# Fitting a minibinder to a YCII-related domain

A tryptophan sits among the strands of the binding site on this YCII-related domain-containing protein, with glycines nearby and a helix bearing both nonpolar and charged side chains. All structures and binding effects described here are computed predictions, not measurements.

Target sequence: MRVMVMVKATPSSEAGAMPDGQLLADMGRYNEELVKAGVMLAGEGLHPSSRGVRVRFSGSTRTVTDGPFTETHELVAGFWLWQVRSMEEAIEWVRRCPNPMPEDSEIEIRPVFEAEDFGPEFTPELREQEERLRQTLASRG

Starting 69-residue binder: SMSAWQMFFQFSALLARFRAEVERRRRNGEDLEEALEYFLRLIADGLDLSEDQFEAAREVMEEIIEEVR

Folding the sequences together gives this model.
């Protein structure tokens, strides 16, 4: 199964704080373990929400709002995409993660939809086509 | 400017490359410390690390050498 692993923002990450040497080292070791285990499919950091934009959809209206945004614990500072055997495995990997922030923080784990989640309209031909596309994107990345 | 999370992933990618090079040198009987000097230069040039961050990066890379040795 694939999971989206979202590191929630904090006041420090929204302020653009940089890691100290110990955190850099600990996160480097942790990410290397993820790669060696074949768990990490992707991982990216995000800029603070002050560099972000929201577009609100309301009927035919499109309203653009520049950051920063409130509700910091709902914002994302960074993310991974993982390949794991189960949610229990994903939780265990996250338990081993160093706290990525200089303060209390939170990581959210969310399963990604798989072919079997789409129901009977998702034919064998469509499953094969999606798999070829996914493999193509992975080989380019 | 680089975010903290971008620095984490770039450093991890460099560690993976460094481990592969150290393993290759060990198999071939080549100097492992020469790889350390080269990769420390890549890190210093590419990541704009503070002194504290650079010393921590060196420590991790030295650990990798001892694991492979």
């Amino acid at each position: 199964m694939r999971v989206m692993v979202m590191v929630k923002a904090t006041p420090s990450s929204e302020a653009g704080a940089m890691p100290d040497g110990q955190l850099l080292a600990d996160m480097g070791r942790y990410n290397e373990e993820l790669v060696k285990a074949g768990v990490m499919l992707a991982g990216e950091g995000l800029h603070p929400s002050s560099r972000g934009v929201r577009v609100r959809f309301s009927g035919s209206t499109r309203t653009v709002t520049d950051g920063p945004f409130t509700e910091t614990h709902e914002l994302v500072a960074g993310f991974w995409l993982w390949q794991v055997r189960s949610m229990e495995e994903a939780i265990e990997w996250v338990r081993r993660c160093p706290n990525p922030m200089p303060e209390d923080s939170e990581i959210e784990i969310r399963p990604v939809f798989e072919a079997e989640d789409f129901g009977p309209e998702f034919t064998p031909e469509l499953r094969e086509q999606e798999e070829r596309l996914r493999q193509t994107l992975a080989s380019r990345g | 400017s680089m975010s903290a999370w971008q620095m984490f992933f770039q450093f991890s990618a460099l560690l993976a490359r460094f481990r592969a090079e150290v393993e290759r040198r060990r198999r071939n009987g080549e100097d492992l410390e020469e790889a350390l000097e080269y990769f420390l230069r890549l890190i210093a040039d590419g990541l704009d690390l503070s002194e504290d961050q650079f010393e921590a990066a060196r420590e991790v890379m030295e650990e990798i050498i001892e694991e492979v040795r």

In the binder's first helix, Trp5 and Phe9 meet target Trp80, while Met7, Phe8 and Phe11 gather around target Leu24. Arg19 pairs with target Glu32, and Glu63, in the third helix, with target Arg29.

Residues belong to the binder unless labelled as the target's. Each candidate is made from, and compared with, the reference: the best design so far.

## 1. Met7→Ile/Phe8→Met/Ala56→Tyr

This candidate ranks lower than the start. Both first-helix replacements lose target Leu24, and Met8 also loses target Leu23. In the third helix, Tyr56 adds a hydrogen bond to target Gln22, but the thinner nonpolar packing may outweigh it.

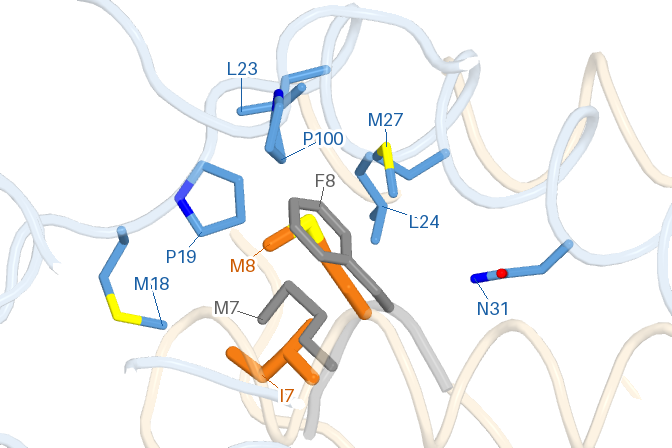
Phe8→Met and Met7→Ile, with old side chains gray, new ones orange, and target residues including Pro19, Leu23 and Leu24 blue. Only one of the repeated predictions is pictured each time, with dashes for its possible hydrogen bonds; the text goes by what most predictions agree on, which may be fewer bonds.

## 2. Leu49→Phe/Glu63→Arg/Ile64→Val

The predicted effect is negative. Loop residue Phe49 gains packing against target Leu24, and Val64 gives up only a marginal contact. The likelier culprit is Arg63, which replaces a salt bridge to target Arg29 with neighboring positive charges.

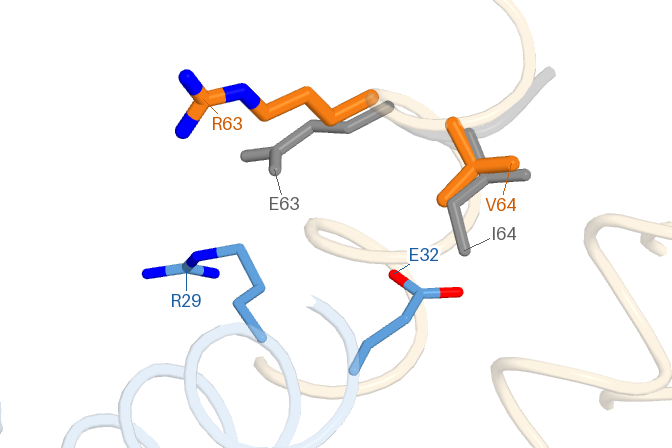
Glu63→Arg and Ile64→Val beside target Arg29 and Glu32.

## 3. Phe9→Met

Methionine comes out ahead in the prediction and enters the reference. It keeps the ring's contacts with target Gly43, Glu44 and Trp80 while releasing target Asn31 and Met40. Trp5 gains a hydrogen bond to the backbone of target Phe79, although Ser12 loses one. A flexible side chain may let the helix settle better against the strands.

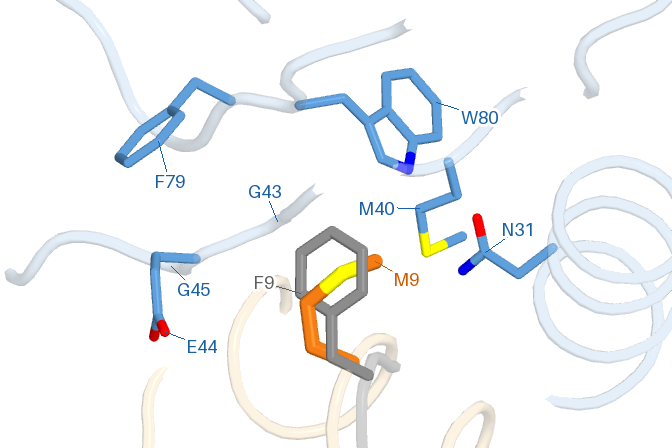
Phe9→Met near target Gly43, Glu44 and Trp80.

## 4. Met9→Tyr/Ser12→His/Ala56→Leu

By the model, this candidate is far less likely to bind. It cannot be placed reliably, so its contacts are unknown. All three edits enlarge side chains that already touch the target, making crowding plausible.

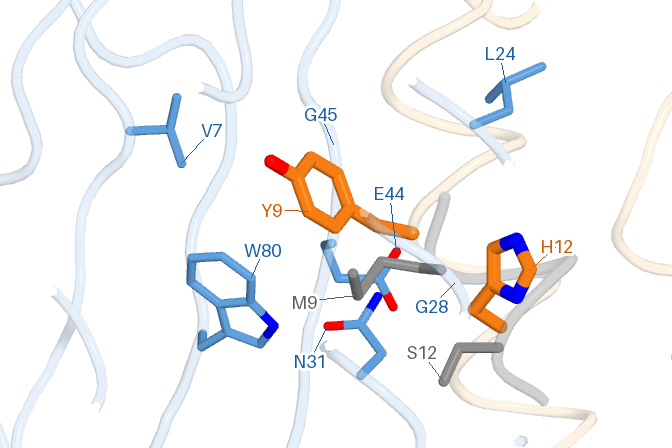
Met9→Tyr and Ser12→His with target Asn31, Glu44 and Trp80.

## 5. Ser3→Phe

The edit underperforms in silico. Serine, in the opening loop, only grazes the target, whereas phenylalanine reaches target Gly16, His47 and Pro48. However, Trp5 loses its hydrogen bond to target Phe79, suggesting that the ring shifts the adjoining helix.

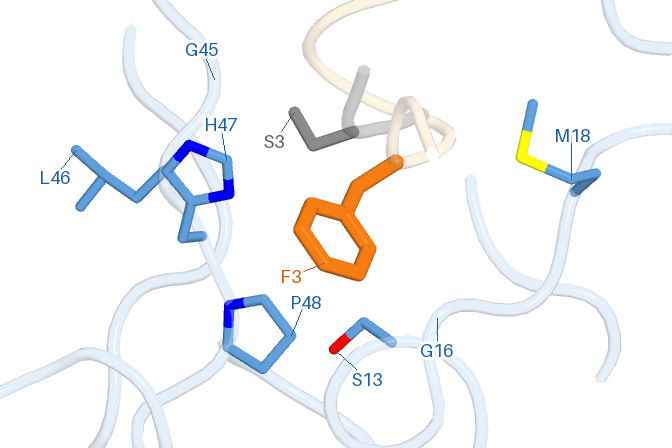
Ser3→Phe beside target Gly16, His47 and Pro48.

## 6. Ser3→Thr/Ala56→Gly

This pair ranks higher, and both edits are carried forward. Thr3, like serine, only brushes the target, while Gly56 loosens the contact with target Gly21. These contacts do not explain the gain.

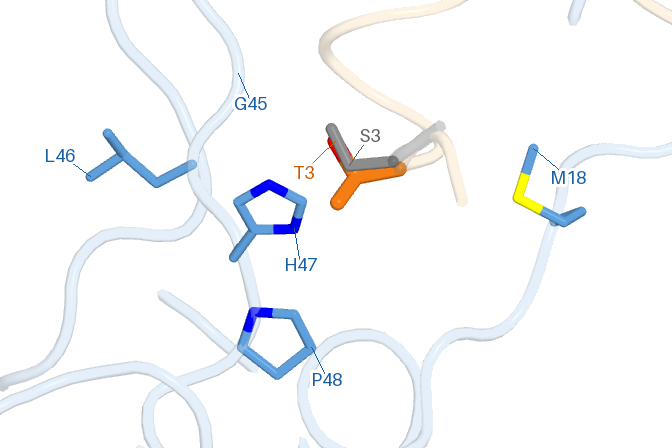
Ser3→Thr near target Met18, Leu46 and His47.

## 7. Trp5→His/Asp52→Asn/Ile64→Arg

The candidate falls far behind in the prediction. The smaller, more polar His5 loses target Val7, Met27 and Pro100, perhaps leaving nonpolar surface poorly covered. Asn52 keeps its hydrogen bond, while Arg64 pairs with target Glu32 but approaches the like charge of target Arg29.

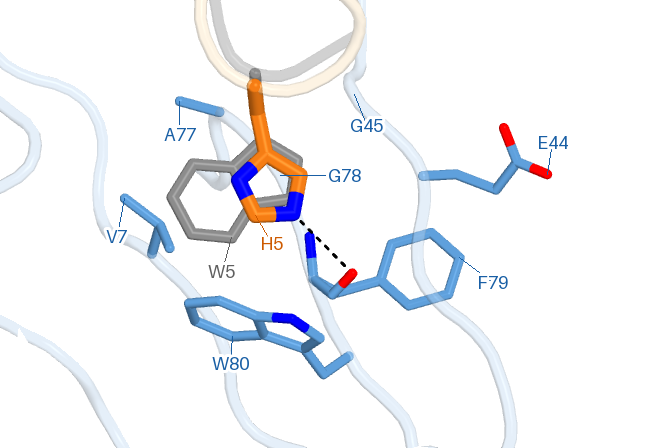
Trp5→His among target Val7, Gly78 and Trp80.

## 8. Ala16→Tyr/Asp52→Ser/Glu67→Met

Together these edits rank lower. Tyr16 reaches target Val35, and Ser52 preserves the hydrogen bond to the backbone of target Gly21. Met67 gives up a salt bridge to target Lys36, a possible source of the setback.

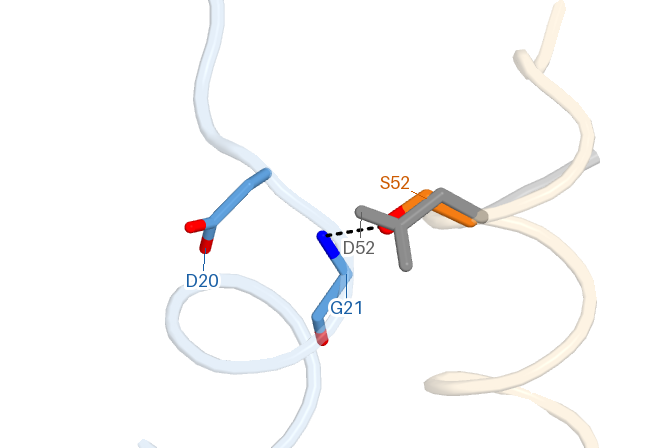
Asp52→Ser beside target Asp20 and Gly21.

## 9. Trp5→Met

The predicted effect is neutral, so the reference stands. Methionine retains target Val7 and Gly78 and adds target Ala77, but sheds the ring's other contacts, including target Trp80. Thr3 gains a hydrogen bond to target Leu46 and Phe8 reaches target Pro100, which may compensate.

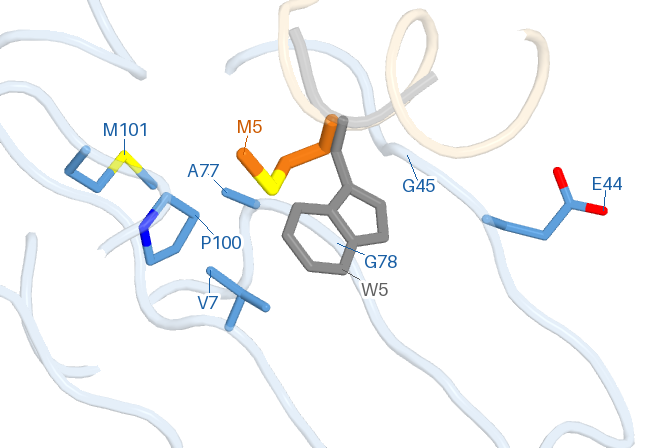
Trp5→Met near target Val7, Ala77 and Gly78.

## 10. Met2→Tyr/Gln6→Tyr/Asp52→His

This combination underperforms badly in silico. Position 2 stays peripheral, and His52 maintains the bond to target Gly21. Tyr6 loses glutamine's hydrogen bond to the backbone of target Gly45, the clearest loss, though perhaps not the whole explanation.

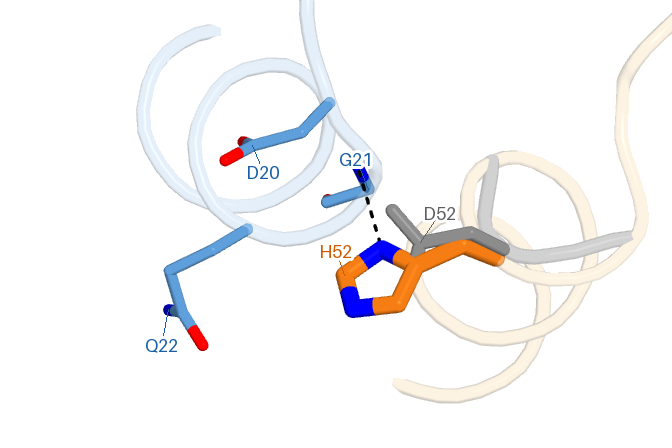
Asp52→His with target Asp20, Gly21 and Gln22.

## 11. Phe11→Ser/Gln53→Asn/Glu59→Gln

The model finds binding much less likely and offers no dependable arrangement of the complex. The edits remove a ring from target Leu24 and Gly28, shorten a side chain bonded to target Pro19, and neutralize a partner of target Arg29. Any of these could contribute.

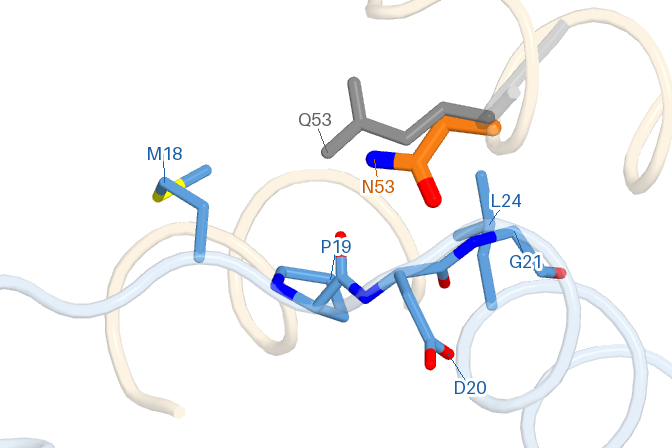
Gln53→Asn, overlaid on the reference's pose, near target Pro19 and Leu24.

## 12. Trp5→Met/Ser12→Ala/Ala16→Val

This candidate outperforms the reference in silico and replaces it. Met5 lies against target Val7, Ala77, Gly78, Pro100 and Met101. Ala12 keeps serine's contact with target Asn31, and Val16 adds nonpolar packing against target Val35. Since Met5 alone is neutral, the gain probably involves the other edits, possibly in concert with it.

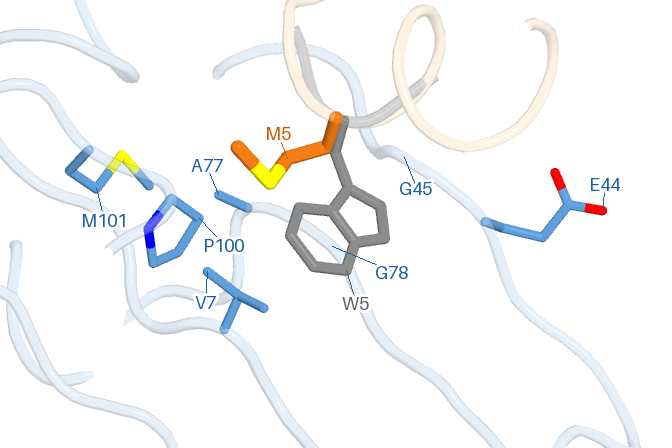
Trp5→Met among target Val7, Pro100 and Met101.

## 13. Gln6→Tyr

On its own, this edit ranks lower. The hydrogen bond to target Gly45 disappears again, and Met5 loses target Pro100 and Met101. Glutamine's amide plausibly holds this end of the helix against the strand.

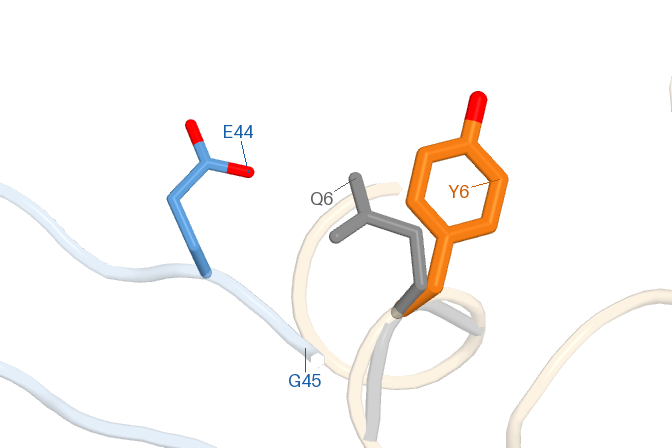
Gln6→Tyr beside target Glu44 and Gly45.

## 14. Ala4→Ser/Phe11→Ile/Glu59→Arg

The predicted effect is strongly negative. Ser4 still meets target Pro19, but Ile11 loses target Gly28, and Arg59 forfeits the salt bridge to target Arg29, which Glu67 now engages. Met5 also loses contacts, so both packing and charge may be responsible.

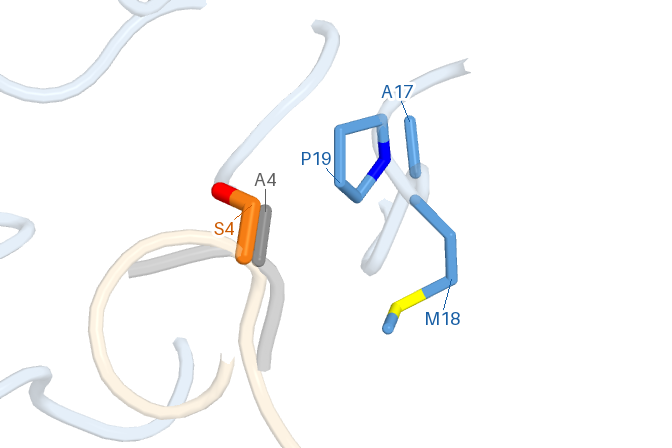
Ala4→Ser near target Ala17, Met18 and Pro19.

## 15. Met5→Phe/Phe8→Tyr

The candidate ranks about level and is not adopted. Phe5 keeps target Val7 and Gly78 while shifting from target Pro100 toward target Trp80. Tyr8 preserves phenylalanine's contacts and hydrogen-bonds to the backbone of target Pro100. Both rings appear tolerated, at least together.

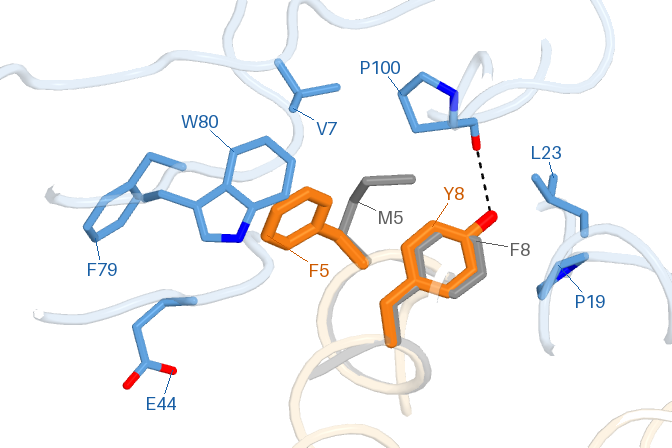
Met5→Phe and Phe8→Tyr with target Val7, Trp80 and Pro100.

## 16. Val22→Ala/Asp31→Ser/Arg41→Glu

The prediction is essentially unchanged, and the reference stays. These positions, in the first helix, a loop and the second helix, have no persistent contact with the target before or after.

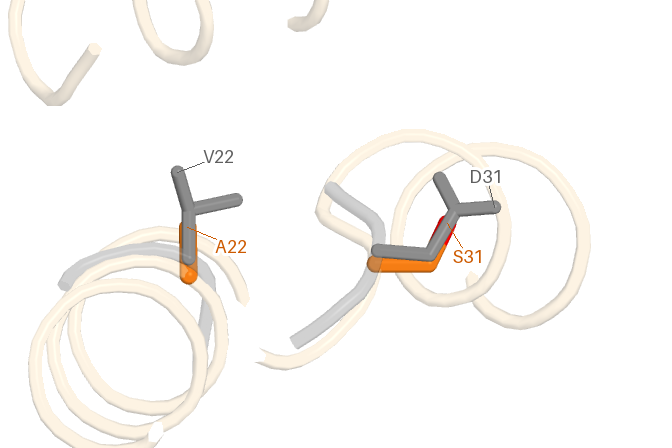
Val22→Ala and Asp31→Ser, with no target residue near enough to draw.

## 17. Met9→Leu/Phe11→Leu/Ala12→Thr

This candidate ranks far lower. Leu9 loses target Met40, Leu11 loses target Gly28, and Met5's packing thins, although Thr12 gains a hydrogen bond to target Asn31. Both leucines preserve nonpolar character, which suggests that shape matters too.

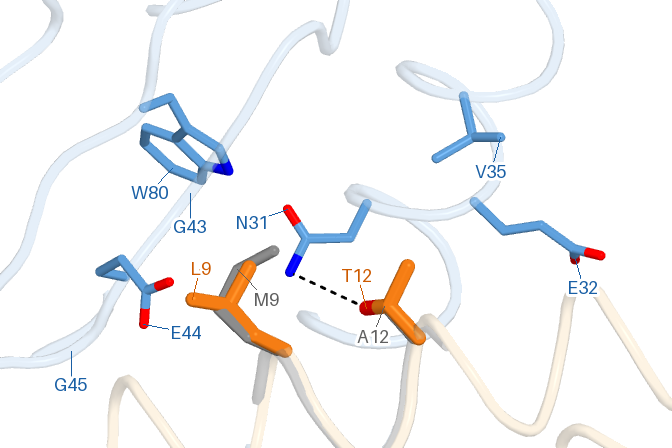
Met9→Leu and Ala12→Thr near target Asn31, Gly43 and Glu44.

## 18. Arg19→Trp/Gly56→Tyr

The pair comes out far behind in the prediction. Trp19 rests against target Lys36 but cannot replace arginine's salt bridge to target Glu32. Tyr56 presses against target Gly21, Gln22 and Ala25, where glycine makes little contact. The lost charge pair, the added bulk or both may account for the drop.

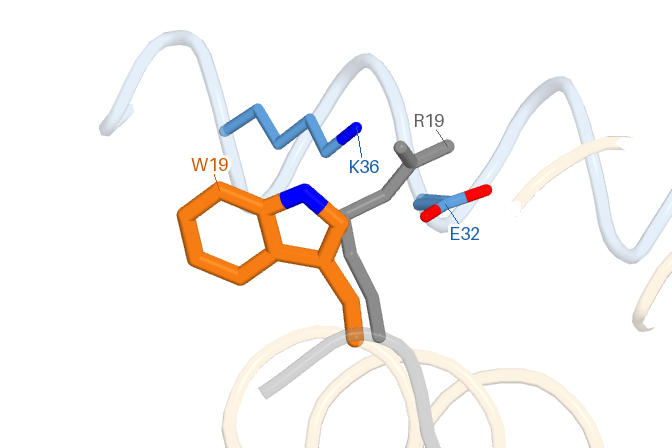
Arg19→Trp beside target Glu32 and Lys36.

## The resulting design

Candidate 12 is the best overall and ranks far above the start, with a confidently predicted interface. It carries Ser3→Thr/Trp5→Met/Phe9→Met/Ser12→Ala/Ala16→Val/Ala56→Gly.

Final sequence: SMTAMQMFMQFAALLVRFRAEVERRRRNGEDLEEALEYFLRLIADGLDLSEDQFEGAREVMEEIIEEVR

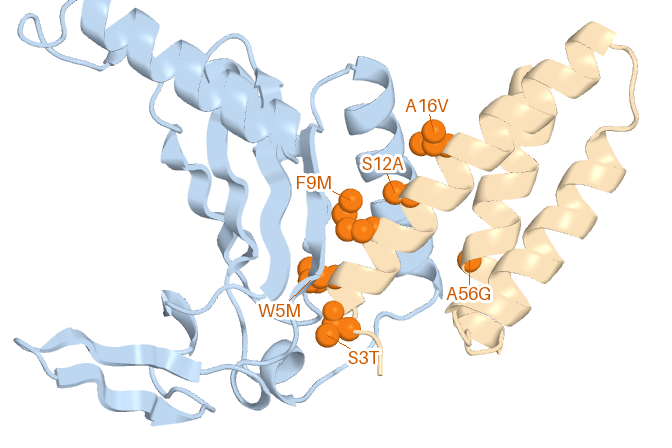
The final complex, with the target pale blue, the binder pale orange, and side chains that differ from the start as orange spheres.

## What this target wants

The predictions favor a largely nonpolar first helix. Against the target's strands, position 9 prefers methionine to phenylalanine, and position 6 prefers glutamine, with its bond to the target backbone, to tyrosine. Position 5 accepts methionine as readily as tryptophan. Single edits support these points, while the rest is inferred from combinations.

Around target Leu24, the favored designs keep Met7, an aromatic ring at 8, and Phe11, which reaches target Gly28 where leucine and isoleucine do not. Small residues appear to suit 12 and 56, and valine at 16 meets target Val35. Charges complement the target's helix: Arg19 faces target Glu32, while Glu59 and Glu63 face target Arg29.

The predictions argue against removing or reversing those charges, placing histidine at 5, or putting bulky side chains at 3, 12 or 56, even when they add contacts.